The target is a DUF305 domain-containing protein from an unclassified Rhizobium.

Target sequence: MSNSKVFLAATVVWTSWSFAGEHHHKREPTTQDSVAVNGWLDETNAAMEKMMAQMAVRHTGDVDRDFVAMMAPHHQGAIDMALVYLRFGKNEPLRRLAQEIIVTQGQEIVSMKRAVGDVPPPAPPLGAR

Starting nanobody, numbered sequentially: QVQLQESGGGLVQPGGSLRLSCSASGSIGTIYLMGWYRQALGKQRELVANILDDGGAYYIDSVKGRFTISRDNAKNMVYLQMNSLKPEDTAVYFCNALIKDSEISYVFYLYWGQGTQVTVSS

Modelled complex:
């Protein structure tokens, strides 16, 4: 009689991995290059840390509310990172995707909060997508 | 509600110039990003240029060096100066804006103008 008691402590390990570019040191960047890269790294790290901290929720036993409590900050993190990308990113398809991510995931946060009985925001303004 | 209105389109010969303008009016919160898209007959709408509230600008490769996007935050205006125009630039040009909801920090809206025709022909 062999029972393997492998309990998944599914702790999302917050890694200290950042986009800090050991890969950027090949040449001395200009002052403008350094400001842009530092801004990208600082803002991306801040968004990631906020998201991970807010996603570390305890289970209450209400699966629906636990899902929203975890997924809303996940979506906020994606929005925050996409906003940062629009300040620094130079790839045209990724800039279009970032705008779509921001709009769509914001609406998904509204929808999931509404689904569990939270007060919904006002209707979108006329002419919005 | 927000309304976007383009102006400045028209007919021009190859090598000519046009300046497009777009005004945003209504109950305007923070406009994070304003931009220009274009749609040629039978083609999909494509990004041309956009500009952040701090003036950071992006251009697609086919217009770099010929087009300049600029923004007047006080007037909620975005401009597209189009120089050295080519027949391939012929399209309807649309203004858009990514605007943060005034009450809910994670909600953004994407507004579109009605478009202005640019025709480059000899």
């Amino acid at each position: 009689m062999s029972n393997s008691k492998v309990f998944l402590a599914a702790t999302v390990v917050w890694t200290s991995w950042s986009f800090a570019g050991e890969h950027h040191h090949k040449r001395e960047p200009t002052t403008q290059d350094s400001v842009a890269v530092n801004g990208w790294l600082d803002e991306t790290n801040a968004a990631m840390e906020k998201m991970m901290a807010q996603m570390a929720v305890r289970h209450t036993g209400d699966v629906d509310r636990d899902f929203v409590a975890m997924m809303a900050p996940h979506h906020q993190g994606a929005i925050d990172m996409a906003l940062v990308y629009l300040r620094f990113g130079k790839n045209e398809p990724l800039r279009r995707l970032a705008q779509e991510i921001i709009v769509t995931q914001g609406q998904e946060i509204v929808s999931m909060k509404r689904a569990v009985g939270d007060v919904p925001p006002p209707a979108p303004p006329l002419g919005a997508r | 509600q927000v309304q976007l209105q383009e102006s400045g389109g028209g007919l021009v010969q190859p090598g000519g110039s046009l300046r497009l303008s777009c005004s945003a009016s209504g109950s305007i919160g923070t406009i994070y990003l304003m931009g220009w898209y274009r749609q040629a007959l039978g083609k999909q709408r494509e990004l041309v240029a956009n500009i952040l509230d701090d003036g950071g600008a992006y251009y697609i490769d086919s217009v770099k060096g010929r087009f300049t996007i600029s923004r007047d935050n006080a007037k909620n205006m975005v401009y597209l100066q189009m120089n050295s125009l080519k027949p391939e630039d012929t399209a309807v040009y649309f203004c858009n804006a990514l605007i943060k909801d005034s009450e809910i920090s994670y909600v953004f809206y994407l507004y579109w103008g009605q478009g202005t025709q640019v025709t480059v022909s000899s």

All structures and binding effects described here are computed predictions rather than measurements.

## Variant 1: F108Y

F108Y, in CDR3, is predicted to impair binding severely. F108 packs against target L83 and I102, whereas Y108 hydrogen-bonds to target D80 and, through backbone, to Q76, with the nanobody in a different pose. The new polar contacts apparently do not compensate for leaving the hydrophobic patch.

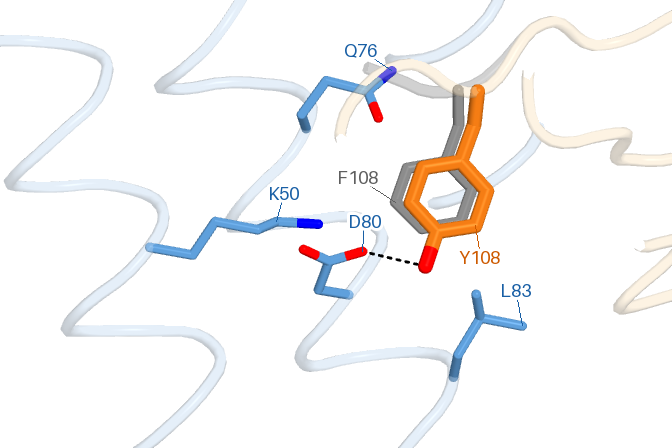
F108Y near target Q76, D80 and L83, with the old binder superposed on the new pose (old side chain gray, new orange, target blue). Dashes in these pictures mark polar contacts in a single prediction; the text goes by what most predictions agree on, which may be fewer bonds.

## Variant 2: D53R+L98Y

D53R+L98Y is predicted to impair binding greatly. Beforehand, D53 in CDR2 has no stable contact, and L98 in CDR3 only grazes target L86, I102 and V103. The variant cannot be placed reliably. Tyrosine may crowd the interface, or arginine may repel target R87.

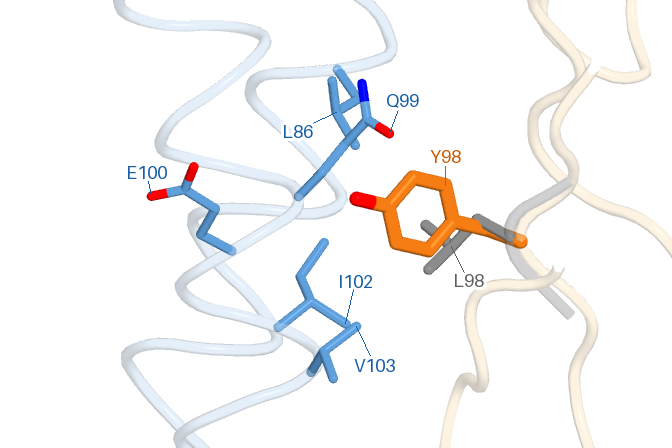
L98Y, superposed on the earlier pose, near target L86, I102 and V103.

## Variant 3: Y109H

With Y109H in CDR3, predicted binding is essentially unchanged. Tyrosine lies against P124, P125 and A128 in the target's C-terminal tail, while histidine merely brushes target Q107. Binder I104 and L110 lose their contacts with target P121 and R129, and binder Y106 gains target V110. The tail contacts thus seem dispensable. The starting sequence remains the working design.

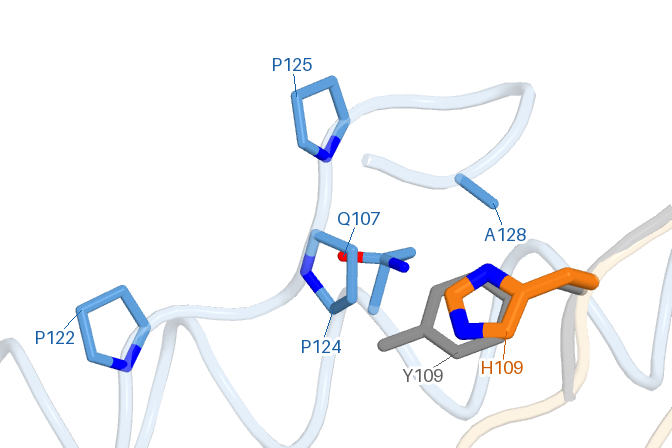
Y109H with target Q107, P124, P125 and A128.

## Variant 4: T30S+Y109H

T30S+Y109H is predicted to improve binding and becomes the working design. H109 again gives up the tail, now grazing target V103, and binder Y106 trades target K113 for V110. Comparison with variant 3 points to a benefit from T30S, at least alongside H109. Neither threonine nor serine at this CDR1 position touches the target consistently, so the contacts do not explain the gain.

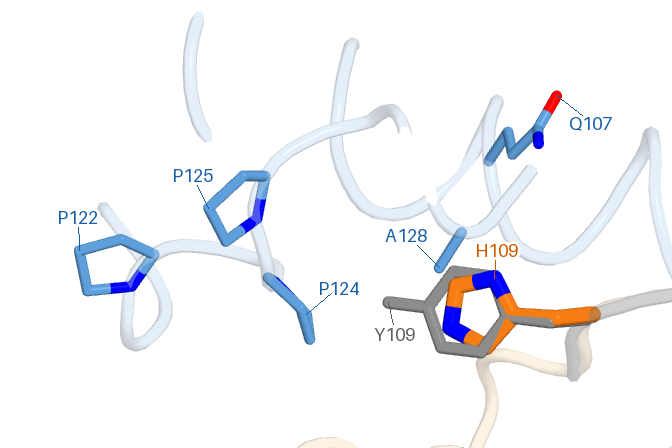
Y109H beside target Q107 and tail residues P122, P124, P125 and A128.

## Variant 5: Y32D+Y58N+F108L

Together, Y32D+Y58N+F108L are predicted to impair binding sharply. In the working design, Y32 in CDR1 contacts target L83, L86 and R87; Y58 in CDR2 covers target K90, E92 and R95; and F108 meets target L83 and I102. No dependable pose remains, plausibly because three aromatic surfaces disappear at once.

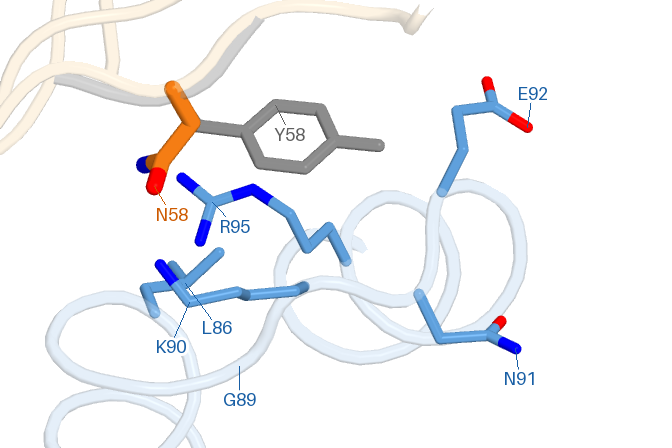
Y58N, overlaid on the earlier pose, with target K90, E92 and R95.

## Variant 6: I104R+F108R

The CDR3 pair I104R+F108R is predicted to impair binding severely. I104 originally rests on target P121, and F108 on target L83 and I102; the variant's placement is uncertain. Burying a charge against that hydrophobic pair would probably be costly, although neither arginine is tested alone.

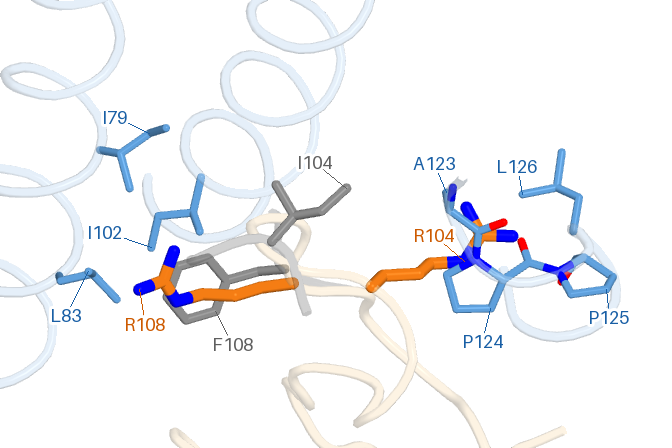
I104R+F108R, superposed on the earlier pose, near target I79, L83, I102 and P124.

## Variant 7: Y32S+Y58S

Y32S+Y58S is predicted to impair binding strongly, leaving no reliable pose. Serine retains a hydroxyl but is probably too short to replace either Y32 against target L83, L86 and R87 or Y58 against target K90, E92 and R95. At least one of these rings appears important even when F108 is intact.

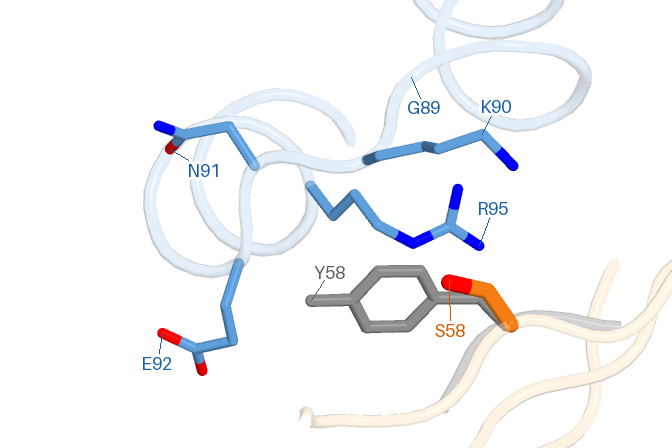
Y58S, overlaid on the earlier pose, beside target K90, E92 and R95.

## Variant 8: Y58W+Y106D

Combining Y58W+Y106D is predicted to impair binding greatly, and the pose shifts. W58 retains the tyrosine's packing partners and adds a hydrogen bond to the target K90 backbone. In CDR3, Y106 packs against target G106, I109 and V110, whereas D106 only skims target K50 and Q76. Lost nonpolar packing is a plausible cause, but the bulk of tryptophan could also contribute.

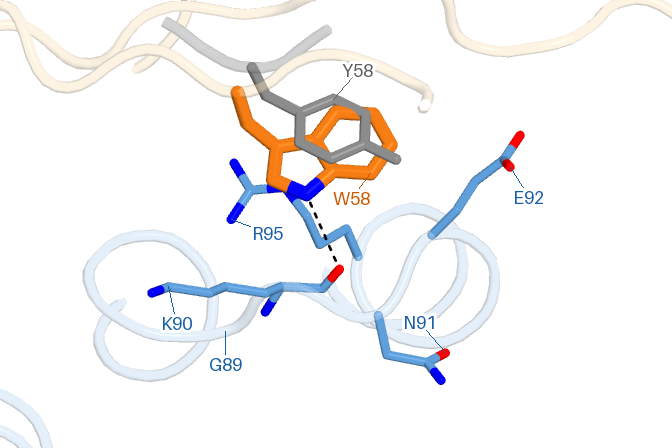
Y58W with target K90, E92 and R95.

## Variant 9: F108Y

On the current working design, F108Y is predicted to leave binding about the same and is not retained. Like phenylalanine, tyrosine here sits against target L83 and I102. The contrast with variant 1, which lacks T30S+Y109H, suggests that tolerance of the hydroxyl depends on the surrounding sequence.

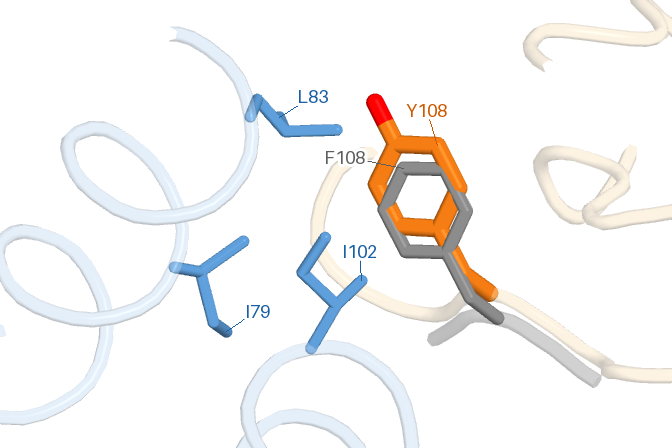
F108Y beside target I79, L83 and I102.

## Variant 10: Y106H+Y111T

Y106H+Y111T, both in CDR3, is predicted to impair binding substantially. H106 keeps target I109 and hydrogen-bonds to target Q76, but lacks the tyrosine's packing against G106 and V110. Binder position 111 has no persistent contact before or after. The smaller, more polar ring may cover the helix less well, or T111 may alter the loop's conformation.

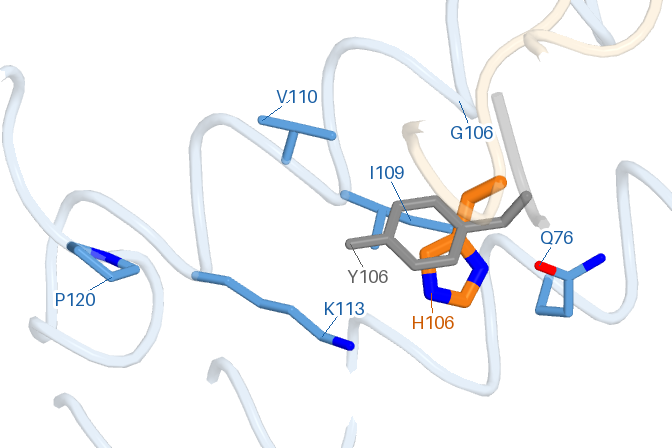
Y106H with target Q76, G106, I109 and V110.

## Variant 11: L110P

L110P alone is predicted to impair binding severely. This CDR3 leucine only grazes target Q99 and V103. Proline packs against V103, but binder L33 loses target L86. Because proline restricts the backbone and lacks an amide hydrogen, distortion of the loop may outweigh the local gain.

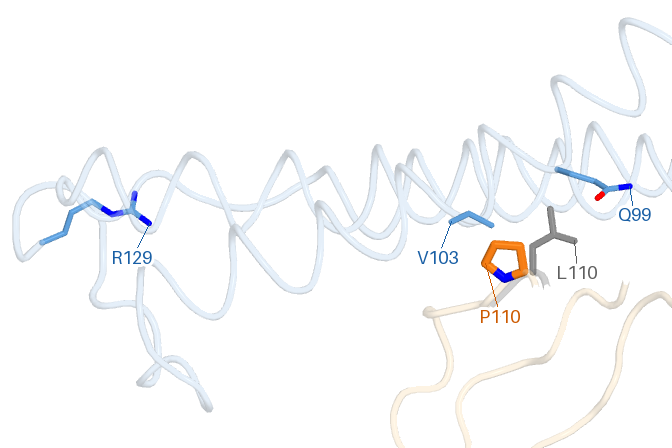
L110P with target Q99, V103 and R129.

## Variant 12: Y32F

Little change in binding is predicted for Y32F, which is not carried forward. Phenylalanine preserves packing against target L83, L86 and R87 but loses the hydrogen bond to the L83 backbone. Binder L33 also loses target L86. The ring at position 32 seems to matter more than its hydroxyl.

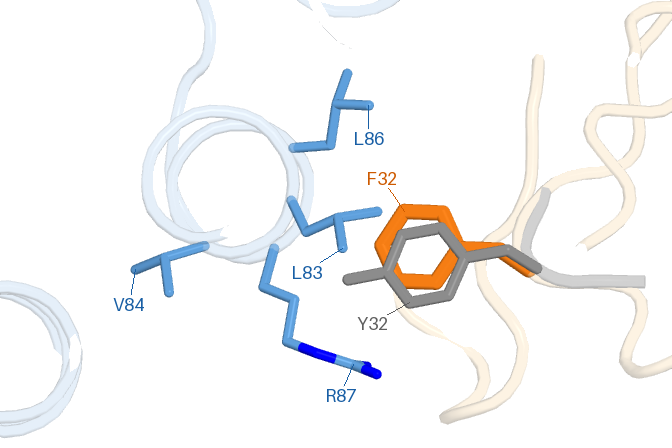
Y32F beside target L83, V84, L86 and R87.

## Variant 13: L52T+G56S+Y58F

The CDR2 combination L52T+G56S+Y58F is predicted to improve binding, and all three substitutions enter the working design. T52 keeps the leucine's contacts with target L86 and R87, and F58 keeps the tyrosine's with target K90, E92 and R95. Where glycine had no stable contact, S56 packs against target R87, while binder Y32 stops doing so. The gain may reflect a better fit around R87, but cannot be assigned to one substitution.

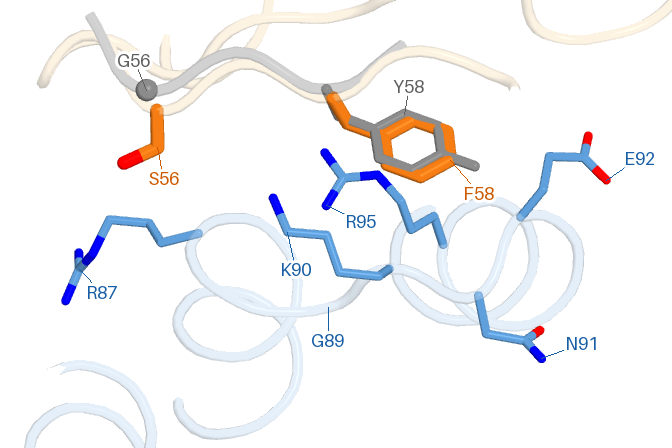
G56S+Y58F with target R87, K90, E92 and R95.

## Variant 14: I28R+L33P+S56R

I28R+L33P+S56R is predicted to impair binding sharply and yields no trustworthy pose. In CDR1, I28 has no regular contact, but L33 packs against target L86 and Q99. Proline could disrupt that packing and the local backbone, while replacing S56 with arginine would put a like charge beside target R87.

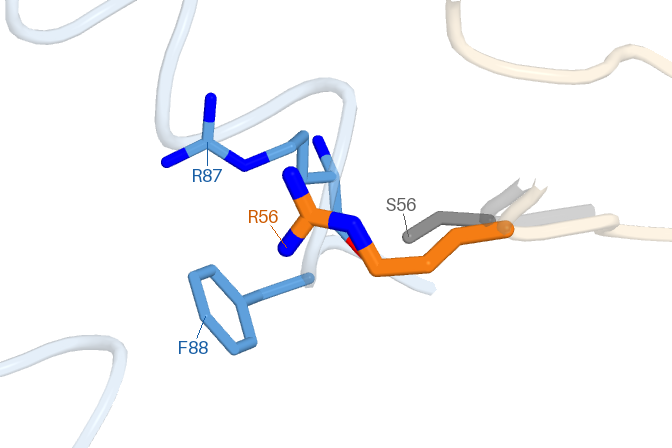
S56R, superposed on the earlier pose, near target R87 and F88.

## Variant 15: L33M+Y106F+F108M

L33M+Y106F+F108M is predicted to impair binding greatly. The original residues contact target L86 and Q99, I109, and L83 and I102, respectively; the variant cannot be positioned with confidence. All three replacements are nonpolar, suggesting that hydrophobicity alone is insufficient. Flexible methionines may fit less well than a branched chain and a flat ring, though Y106F could also contribute.

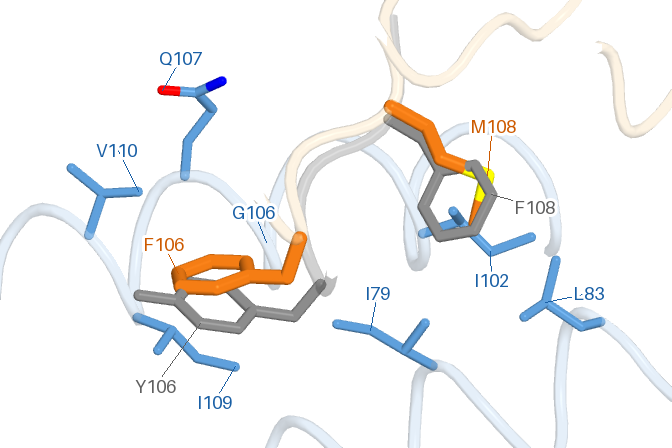
Y106F+F108M, overlaid on the earlier pose, with target L83, I102, I109 and V110.

## Variant 16: D54S+S56M+Y106L

D54S+S56M+Y106L is predicted to impair binding strongly. In CDR2, S54 loses the aspartate's salt bridge to target R87, although M56 maintains packing there. L106 leaves target I109 and only brushes Q76 and K113. The pose shifts, with binder V107 gaining target G106 and binder L33 and T52 both losing target L86. Loss of the charge pair, the ring or both may be responsible.

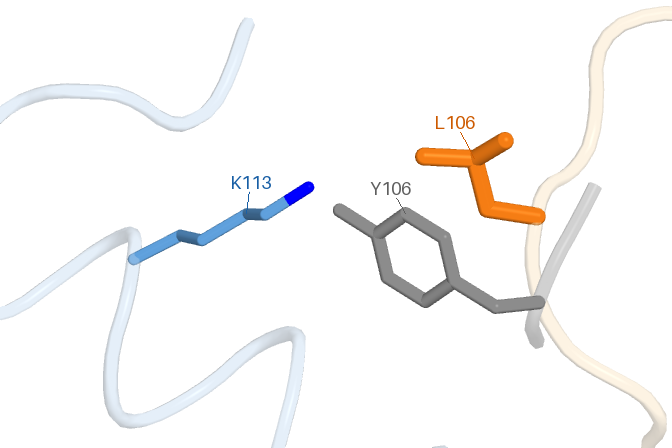
Y106L near target K113, with the old binder superposed on the new pose.

## Variant 17: Y32F

Predicted binding is essentially unaffected by Y32F in this background, and the working design keeps tyrosine. F32 loses hydrogen bonds to target R87 and the L83 backbone but packs against L83, L86 and R87. Binder D53 gains a salt bridge to R87, while binder T52 loses target L86. As in variant 12, the hydroxyl appears dispensable.

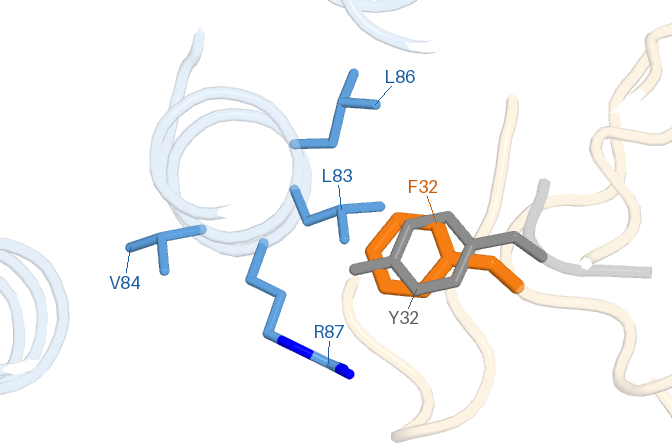
Y32F with target L83, L86 and R87.

## Variant 18: N50D

N50D, in CDR2, is predicted to improve binding and is retained. The asparagine's hydrogen bond to target R95 becomes a salt bridge. Elsewhere, binder Y32 regains packing against target R87, and binder Y37 loses a hydrogen bond to target Q99. Aspartate probably helps by adding a complementary charge with almost no change in shape.

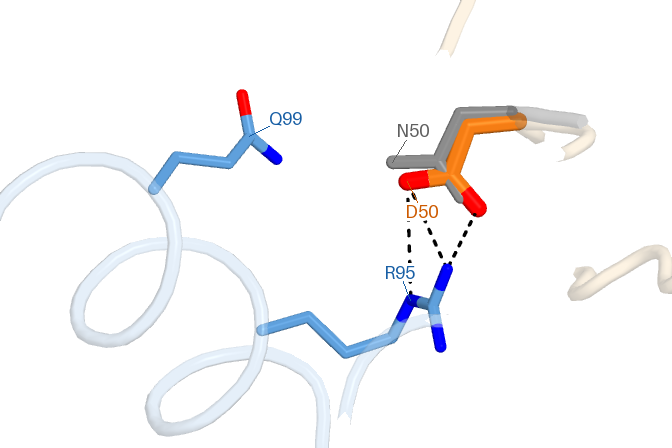
N50D with target R95 and Q99.

## Final design and target preferences

The best design overall is variant 18, which carries T30S+N50D+L52T+G56S+Y58F+Y109H. It is predicted to bind far better than the starting nanobody, with a confidently modelled interface.

Final sequence: QVQLQESGGGLVQPGGSLRLSCSASGSIGSIYLMGWYRQALGKQRELVADITDDGSAFYIDSVKGRFTISRDNAKNMVYLQMNSLKPEDTAVYFCNALIKDSEISYVFHLYWGQGTQVTVSS

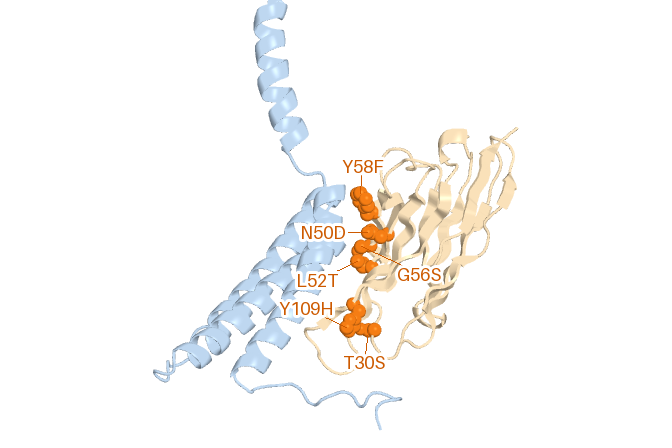
The final complex, with the target pale blue, the binder pale orange and side chains that differ from the start as orange spheres.

The predictions favor a binder that covers the target's hydrophobic helical surface and pairs acidic residues with its arginines. Binder Y32, L33, Y106 and F108 supply packing across target L83, L86, I102 and I109. Position 32 accepts tyrosine or phenylalanine, while phenylalanine is the more dependable choice at 108. Leucine at 33 and tyrosine at 106 are best kept, although they are only replaced in combinations.

In CDR2, the models favor aspartates at 50 and 54, opposite target R95 and R87. They also favor, as a set, small polar residues at 52 and 56 beside R87 and phenylalanine at 58 across target K90, E92 and R95. Binder S30 with H109 is favored for reasons the contacts do not reveal, and contact with the target's tail appears unnecessary.

The predictions argue against proline at binder position 110. With less certainty about individual substitutions, they also disfavor proline at 33, arginine near target R87 or the hydrophobic patch, and replacing the interface rings with small, charged or flexible side chains.